A helical surface rich in polar side chains poses a hard problem in recognition. Its charged and amide groups are already well served by water, so a binder must replace the hydrogen bonds it displaces, keep like charges apart and find whatever nonpolar surface is on offer. The target here is a WXG100 family type VII secretion target from Eubacteriales, and the binder is an antibody Fv.

Target sequence: MAQTVKIDTARLERDCSQFESGIRELEKCLQEMKESVEELHQSWEGPSHDTFVSNFNQSFEQMVQAGQSLTVYLESLRQSQRDYTGCEEQVRNLIQKL

Starting design: VH: EVQLVESGGGLVQPGGSLRLSCAASGYSISDSEMHWVRQAPGKGLEWIGGIEPGLDAIIFSPKFKGRFTISADTSKNTAYLQMNSLRAEDTAVYYCARIGVYGDNYYWGQGTLVTVSS VL: DIQMTQSPSSLSASVGDRVTITCRASSSVDFLAVHWYQQKPGKAPKLLIYSASNLKSGVPSRFSGSRSGTDFTLTISSLQPEDFATYYCQQLKSRYTFGQGTKVEIK

Here is the predicted structure of the unmutated complex.
């Protein structure tokens, strides 16, 4: 019982770490795209360019907000994992005192 | 018009419990993060935790060590802060706030006072 | 957790002065969102700047925000009497911690 729970907890932590790495890669990609668009803006002028940059910025903000929602979800999962581990440790401590 | 109204504050004895409510109107709480923030008299702002009901995601400060829990009832468009084992240092004005990383839709309630005293 | 160290804790300035308040993040990460708030006694905080540099609708243009590395700065270009308040930064990565606050007093 305790061995199986410990193994499941370790797998959950690895999955959370992989998920976090995915979020960080998304953020890095978004930052590189934003920098590229800003460089283009500096060398390209006119109403058509201004419209493109405005549309890009709206989409960029939406994607960053989505990444933040994923970050909040990941932290929620990690707090659930920590609560579970703490509860199991309390049960072990009670058993030891018997 | 977006409004957040906190309620449920008051005087409580140390060791007691209190449930705060944050009733939202003008938008669905399923659409964004809702956060609880407190401010002790003469002190700075302290983030307690938040909920994103659309994802069933709850995050909170470990400082409260399981004494506080956060929930929401989307059918009532209301978020809750359950506070247990209250201490004198929990005396504060408690705010709920709609908070996001980007976007111009951002609102705070006016706060509800919780006083923990013998 | 990312900690926000806000400075100064208080300052005094005259109407018309340029005021600068800084929050330093304990970690350098891309897309660290930082919000700036104004709070007057007895009132809820009011958002001024979101995501480091974006001015909230209806906030006067004398307020601006910027980031350089781990330093986030709120600037009031020409201080007005109504700007007498306490200012806070807040980071929004995974736990939404606040800076300690800066009380701005007008001489």
């Amino acid at each position: 019982m305790a061995q199986t729970v410990k193994i499941d907890t370790a797998r959950l932590e690895r999955d959370c770490s992989q998920f976090e790495s995915g979020i960080r890669e998304l953020e890095k990609c978004l930052q590189e795209m934003k920098e590229s668009v800003e460089e283009l803006h500096q060398s390209w002028e006119g109403p058509s360019h201004d419209t493109f940059v405005s549309n890009f910025n709206q989409s960029f903000e939406q994607m960053v907000q989505a990444g933040q929602s994923l970050t909040v979800y990941l932290e929620s999962l990690r707090q659930s994992q920590r609560d579970y581990t703490g509860c199991e440790e309390q049960v072990r401590n009670l058993i030891q005192k018997l | 018009e977006v409004q957040l109204v906190e309620s449920g504050g008051g005087l409580v004895q140390p060791g007691g419990s209190l449930r705060l409510s944050c009733a939202a109107s003008g938008y669905s709480i399923s659409d964004s993060e809702m956060h609880w923030v407190r401010q002790a008299p003469g002190k700075g702002l302290e983030w307690i935790g938040g909920i994103e009901p659309g994802l069933d995601a709850i995050i909170f400060s470990p400082k409260f060590k399981g004494r506080f829990t956060i929930s929401a009832d989307t059918s009532k468009n209301t978020a809750y802060l359950q506070m247990n084992s209250l201490r004198a240092e929990d005396t504060a004005v408690y705010y709920c706030a709609r908070i996001g990383v980007y976007g111009d839709n951002y609102y705070w309630g006016q706060g509800t006072l919780v006083t923990v005293s013998s | 957790d990312i900690q926000m160290t806000q400075s100064p804790s208080s300052l005094s300035a005259s109407v018309g002065d340029r005021v600068t308040i800084t929050c330093r993040a304990s970690s350098s990460v891309d897309f660290l969102a930082v919000h700036w708030y104004q709070q007057k006694p007895g009132k809820a905080p009011k958002l001024l700047i979101y995501s480091a540099s974006n001015l909230k609708s209806g906030v006067p243009s004398r307020f601006s925000g910027s980031r350089s590395g781990t330093d986030f700065t709120l600037t009031i270009s020409s201080l007005q009497p109504e700007d007498f308040a306490t200012y806070y930064c807040q980071q929004l990565k995974s736990r939404y911690t606040f800076g300690q606050g800066t009380k701005v007093e007008i001489k």

All structures and binding outcomes here come from a structure prediction model, and none has been measured in an assay. Residues are numbered sequentially along each chain, without an antibody numbering scheme. Binder residues carry the label VH or VL, and unlabelled residues belong to the target. Each step modifies the incumbent, the best design so far, and is compared with it. The first incumbent is the starting design, which the model cannot place on the target with confidence.

The first step changes VL Phe31 to Thr in CDR-L1, and from what the model says, this likely diminishes binding. An aromatic ring gives way to a small hydroxyl-bearing side chain. Neither version has a dependable position on the target, so no particular contact can be blamed, and VL Phe31 stays.

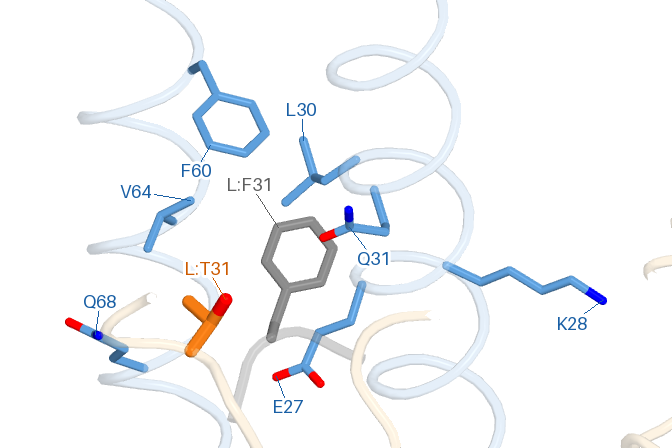
VL Phe31 to Thr near target Glu27, Gln31 and Phe60, with the old side chain gray, the new one orange and target residues blue, as in all the close-ups. Here and below, any dashes link polar atoms that lie close in one sampled model; only those that persist from model to model count as bonds in the text.

Predicted binding with VH Tyr102 changed to Glu, in CDR-H3, worsens. The change trades a broad ring for a negative charge that is costly to remove from water. With the complex unresolved before and after, that cost is only a possible explanation. The incumbent stands.

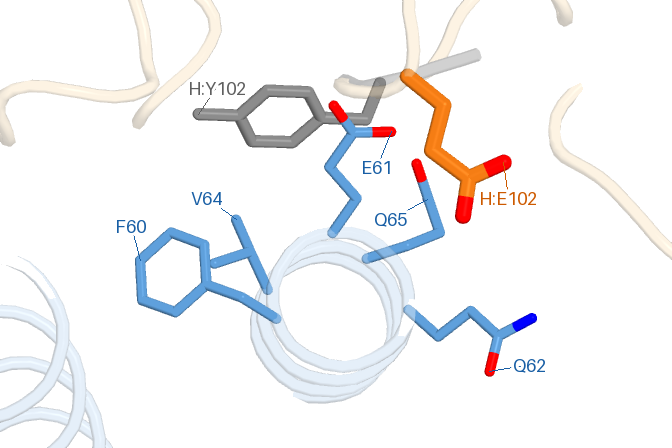
VH Tyr102 to Glu, with target Phe60, Glu61, Val64 and Gln65.

Once VH Tyr102 to Asn and VL Phe31 to Met are both in the sequence, affinity is expected to be lower. Each removes an aromatic ring, leaving a short amide in one loop and a flexible thioether in the other. No reliable contacts emerge to separate their effects, and neither is kept.

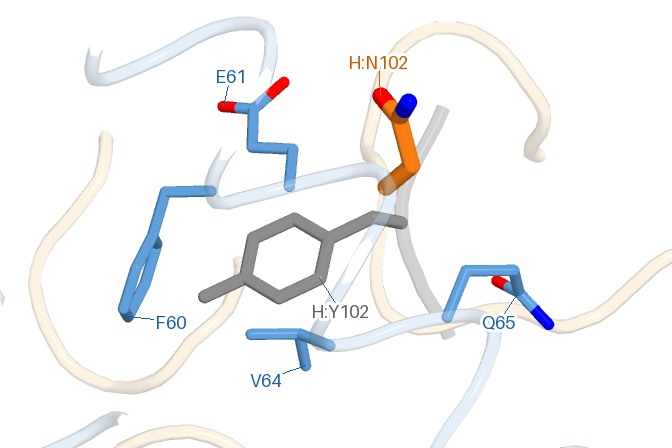
VH Tyr102 to Asn, with target Phe60, Glu61, Val64 and Gln65.

The next change is VL Leu92 to His in CDR-L3; relative to the incumbent, modelled binding deteriorates. A polar imidazole replaces a branched hydrocarbon, but the binding geometry remains too uncertain to show why this matters. The leucine is retained.

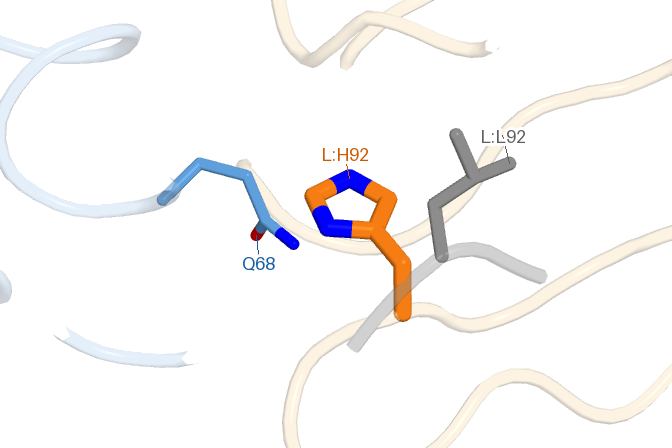
VL Leu92 to His, with target Gln68.

By the model's account, changing VH Val101 to Tyr in CDR-H3 likely weakens binding. Tyrosine offers more surface and a hydroxyl, but it also needs more room. The Fv still has no settled position in which to judge the fit, and the change is dropped.

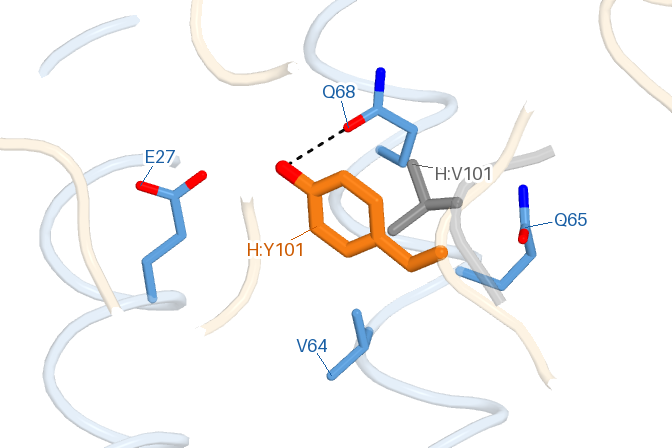
VH Val101 to Tyr, with target Glu27, Val64, Gln65 and Gln68.

With VH Ala57 changed to Val in CDR-H2, computed binding worsens. The added methyl groups make the residue bulkier and its backbone more restricted. There are no trustworthy contacts to explain the result, and the alanine remains.

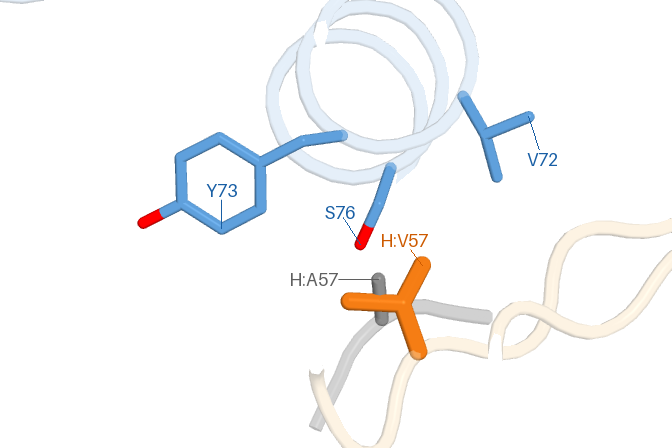
VH Ala57 to Val, with target Val72, Tyr73 and Ser76.

Once VH Ala57 becomes Asp and VL Asp30 becomes Asn, predicted affinity is lower. The pair adds a negative charge to CDR-H2 and removes one from CDR-L1. The complex is still ill defined, and the loss cannot be assigned to either change. Both are discarded.

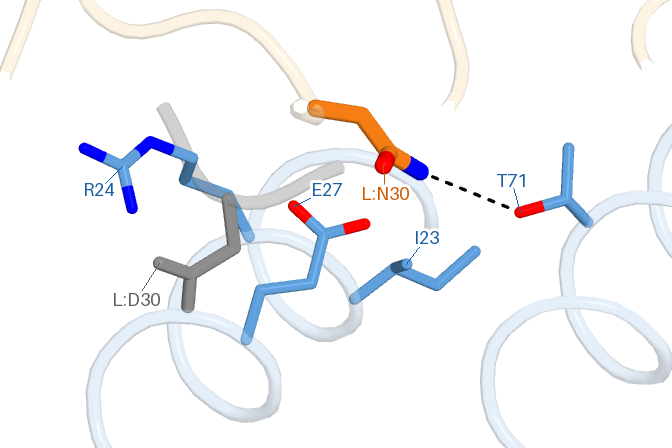
VL Asp30 to Asn, with the old binder laid onto the new pose and target Ile23, Arg24, Glu27 and Thr71 drawn.

For VH Gly100 to Thr in CDR-H3, predicted binding persists essentially unchanged. The model can now place the Fv, and the threonine just grazes Gln65. So marginal a contact apparently adds little, and the incumbent keeps its glycine.

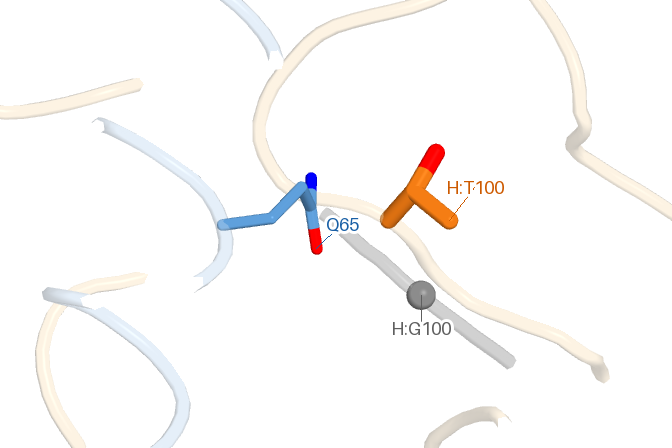
VH Gly100 to Thr, with target Gln65.

From what the model says, VL Phe31 to Ser likely diminishes binding. Serine, like threonine and methionine before it, removes the ring without yielding a credible complex. Contacts cannot account for the loss, and the starting design remains the incumbent.

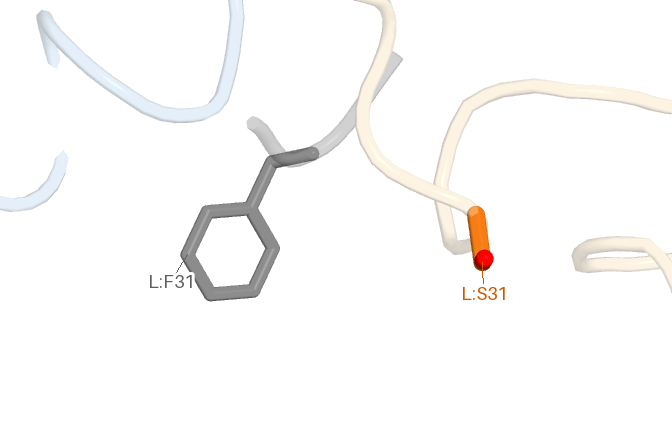
VL Phe31 to Ser, with the old binder laid onto the new pose and no target residue close enough to draw.

Modelled binding with VL Leu92 changed to Ala worsens. Both a polar replacement and a smaller one have now fared less well than leucine. This may reflect a need for hydrophobic bulk in CDR-L3, though the uncertain structures cannot confirm it. The change is set aside.

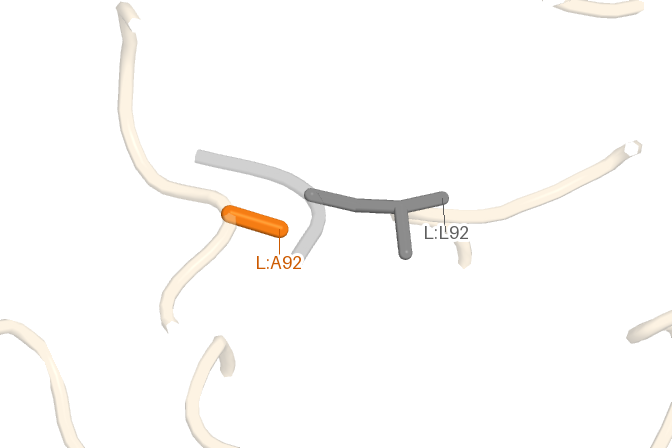
VL Leu92 to Ala, with no target residue close enough to draw.

Once VH Glu52 is changed to His in CDR-H2, affinity is predicted to be higher. The previously unplaced Fv takes up a defined position, with the imidazole lying against Ser69 and hydrogen bonding to it. A compact, largely neutral ring is plausibly easier to bury beside a serine than a carboxylate is. This design becomes the incumbent.

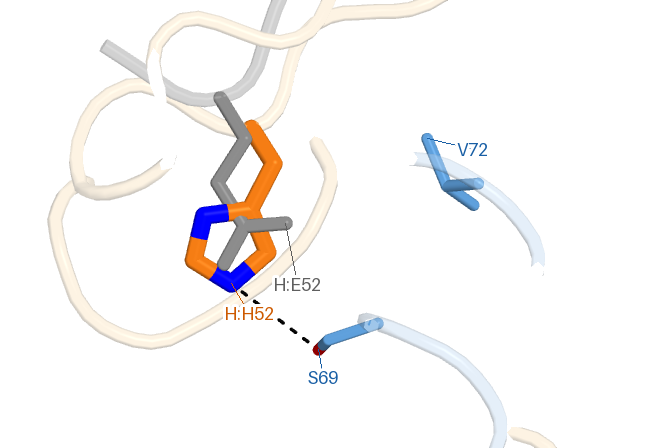
VH Glu52 to His, with target Ser69 and Val72.

The next step tries VL Phe31 to Thr on this background; relative to the incumbent, computed binding deteriorates sharply. The phenylalanine rests against Glu27 and Gln31, and with threonine the model loses confidence in the whole arrangement. At this stage the ring seems to be a support that VL cannot spare, and it stays.

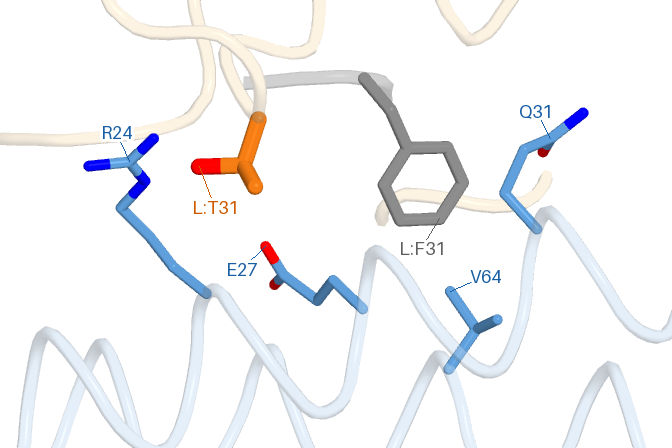
VL Phe31 to Thr, with the variant laid onto the earlier design's pose and target Arg24, Glu27, Gln31 and Val64 drawn.

According to the model, VL Asp30 to Ser in CDR-L1 likely enhances binding. The aspartate has no persistent partner on the target, whereas the serine hydrogen bonds to Glu27. A reasonable inference is that a hydroxyl donor suits this acidic neighbor better than another carboxylate does. The earlier asparagine also removed the charge, but it came with a second change and an unplaced Fv, so it is no clean comparison.

The interface shifts as well. VL Ser94 comes to lie against Glu75, while VH His52 loses its packing on Ser69, VH Ala57 leaves Val72, and the backbone of VH Ile58 gives up a hydrogen bond to Ser76. The serine is carried forward.

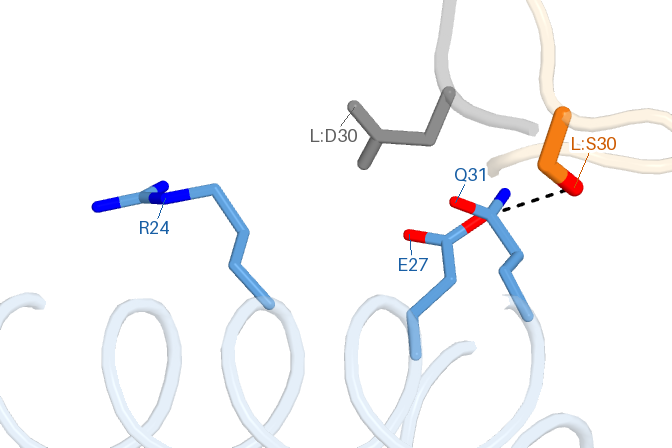
VL Asp30 to Ser, with target Arg24, Glu27 and Gln31.

With VL Ala33 to Tyr in CDR-L1 and VL Lys93 to Tyr in CDR-L3, predicted binding improves. The alanine makes no lasting contact, and the lysine only brushes Gln68 and Thr71. Now VL Tyr33 lies against Glu27 and Gln68, and VL Tyr93 against Arg24. Long polar side chains expose methylene groups and flat ends that an aromatic ring can cover, which may explain the gain.

Elsewhere, VH Asn105 gains a hydrogen bond to Glu61, VL Leu32 meets Gln31, and the VH Ile58 backbone regains Ser76. VH Tyr102 slips off Val64, and VL Ser94 off Glu75. Both tyrosines enter the incumbent, and neither can be credited alone.

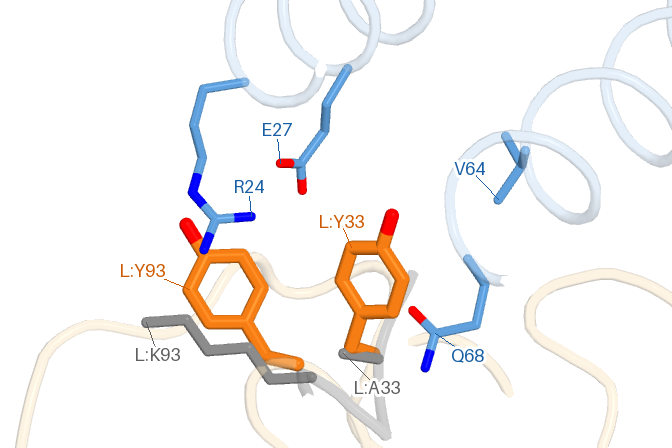
VL Lys93 to Tyr and VL Ala33 to Tyr, with target Arg24, Glu27, Val64 and Gln68.

Once VH His52 is changed to Tyr, expected affinity is lower. The histidine by now makes only glancing contact with Ser69, while the tyrosine hydrogen bonds to Gln68 and leans on Val72, and VH Tyr102 recovers Val64. However, VH Glu33 in CDR-H1 loses its hydrogen bonds to Gln65 and to both the side chain and backbone of Ser69. The larger ring probably disturbs a neighboring network worth more than its own new contacts. The histidine is kept.

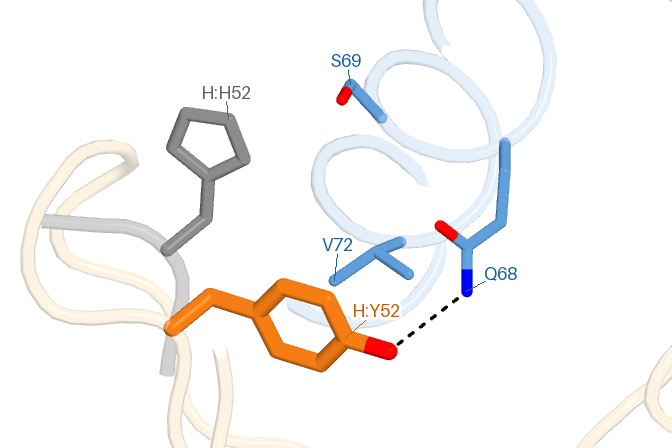
VH His52 to Tyr, with target Gln68, Ser69 and Val72.

Another step changes VL Phe31 to Thr; relative to the present incumbent, modelled binding improves. The phenylalanine now lies against Gln31 alone, and the threonine scarcely reaches that residue, but VH Val101 gains packing against Gln65.

The same change has been unfavorable twice. Since its last test, VL has acquired serine at 30 and tyrosines at 33 and 93. These may have taken over the ring's supporting role, so that a smaller residue lets the Fv settle more closely elsewhere. The threonine joins the incumbent.

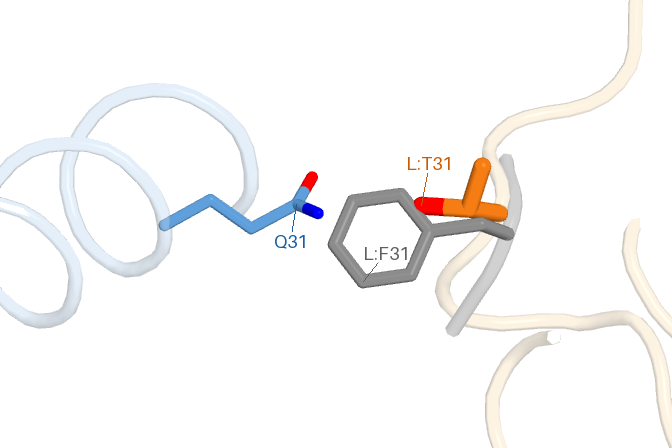
VL Phe31 to Thr, with target Gln31.

From what the model says, VH Ile59 to Met together with VH Asn105 to Leu likely diminishes binding greatly. The isoleucine, in CDR-H2, sits against Val72, Glu75, Ser76 and Gln79, and the asparagine, in CDR-H3, hydrogen bonds to Glu61. After the changes the Fv can no longer be placed reliably. Methionine is more flexible and differently shaped, and a leucine side chain cannot donate a hydrogen bond. Either or both could be responsible, and neither is kept.

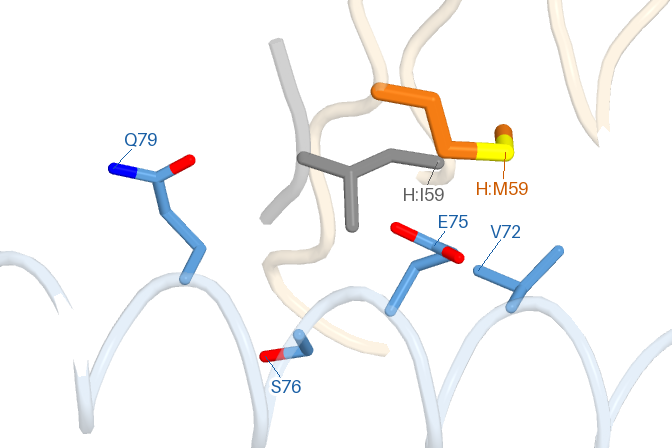
VH Ile59 to Met, with target Val72, Glu75, Ser76 and Gln79.

Predicted binding with VL Tyr96 changed to Ser, in CDR-L3, roughly holds. The tyrosine's hydrogen bond to Gln68 disappears, and the short serine finds no regular partner. VL Tyr93 trades a backbone hydrogen bond with Arg24 for a hydrogen bond to Glu20, VL Thr31 bonds to Gln31, and VH Ala57 meets Val72. Gains and losses appear to cancel, and the incumbent is unchanged.

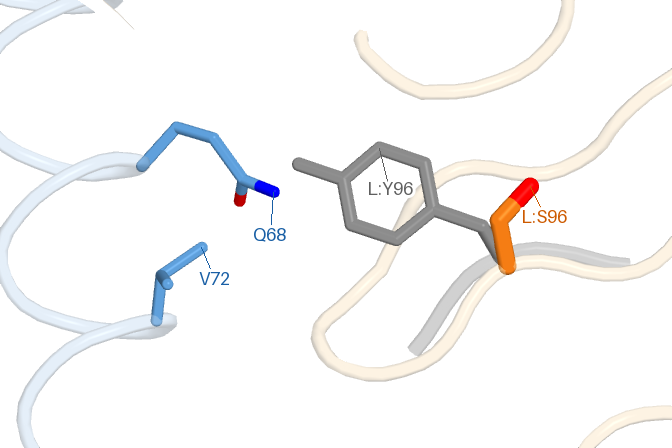
VL Tyr96 to Ser, with target Gln68 and Val72.

The best design overall therefore carries VH Glu52 to His, VL Asp30 to Ser, VL Phe31 to Thr, VL Ala33 to Tyr and VL Lys93 to Tyr. Its predicted binding is far better than that of the starting design, although the modelled interface is only moderately confident.

Final design: VH: EVQLVESGGGLVQPGGSLRLSCAASGYSISDSEMHWVRQAPGKGLEWIGGIHPGLDAIIFSPKFKGRFTISADTSKNTAYLQMNSLRAEDTAVYYCARIGVYGDNYYWGQGTLVTVSS VL: DIQMTQSPSSLSASVGDRVTITCRASSSVSTLYVHWYQQKPGKAPKLLIYSASNLKSGVPSRFSGSRSGTDFTLTISSLQPEDFATYYCQQLYSRYTFGQGTKVEIK

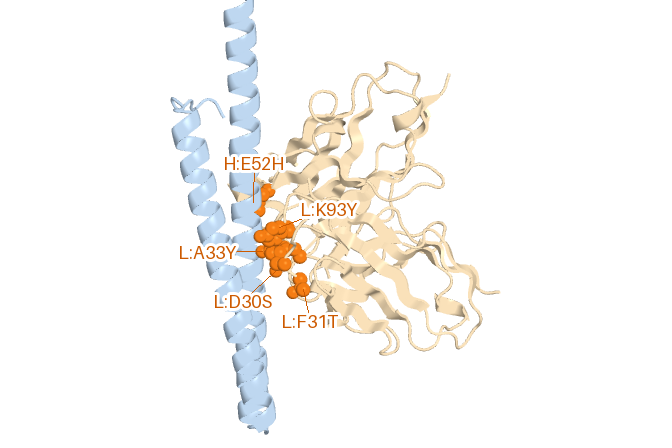
The whole final complex, with the target pale blue, the binder pale orange and the side chains that differ from the start shown as orange spheres.

The predictions favor a binder that spans neighboring helices, covering them with rings and branched hydrocarbons and answering their polar groups with hydrogen bonds. Around Arg24 and Glu27, they favor the pair VL Tyr33 and VL Tyr93, and serine over aspartate at VL 30. VL Leu32 covers Glu27, Gln31 and Phe60, while VL 31 prefers threonine to phenylalanine only after the nearby serine and tyrosines are in place.

In the middle of the site, VH Tyr102 lies across Lys34, Phe60 and Glu61, VH Asn105 supplies a donor for Glu61, and the compact VH Val101 fits against Val64, Gln65 and Gln68. VH Glu33 hydrogen bonds to Gln65 and Ser69, and beside it VH 52 does better as histidine than as glutamate or tyrosine. Gln68 bonds to the backbone of VL Leu92 and to VL Tyr96, though the latter appears replaceable.

Farther along, Val72 and Tyr73 take aliphatic side chains, with VH Ile59 on the former and VH Leu55 and VH Ala57 on the latter. Glu75 and Asp83 form salt bridges with VL Arg95 and VH Lys65, respectively, although that arginine also sits near the like charge of Arg82. The predictions disfavor a carboxylate near Glu27, bulk that disrupts the bonds of VH Glu33, replacing VH Ile59 and VH Asn105 together, and removing an aromatic contact before other residues can hold the interface.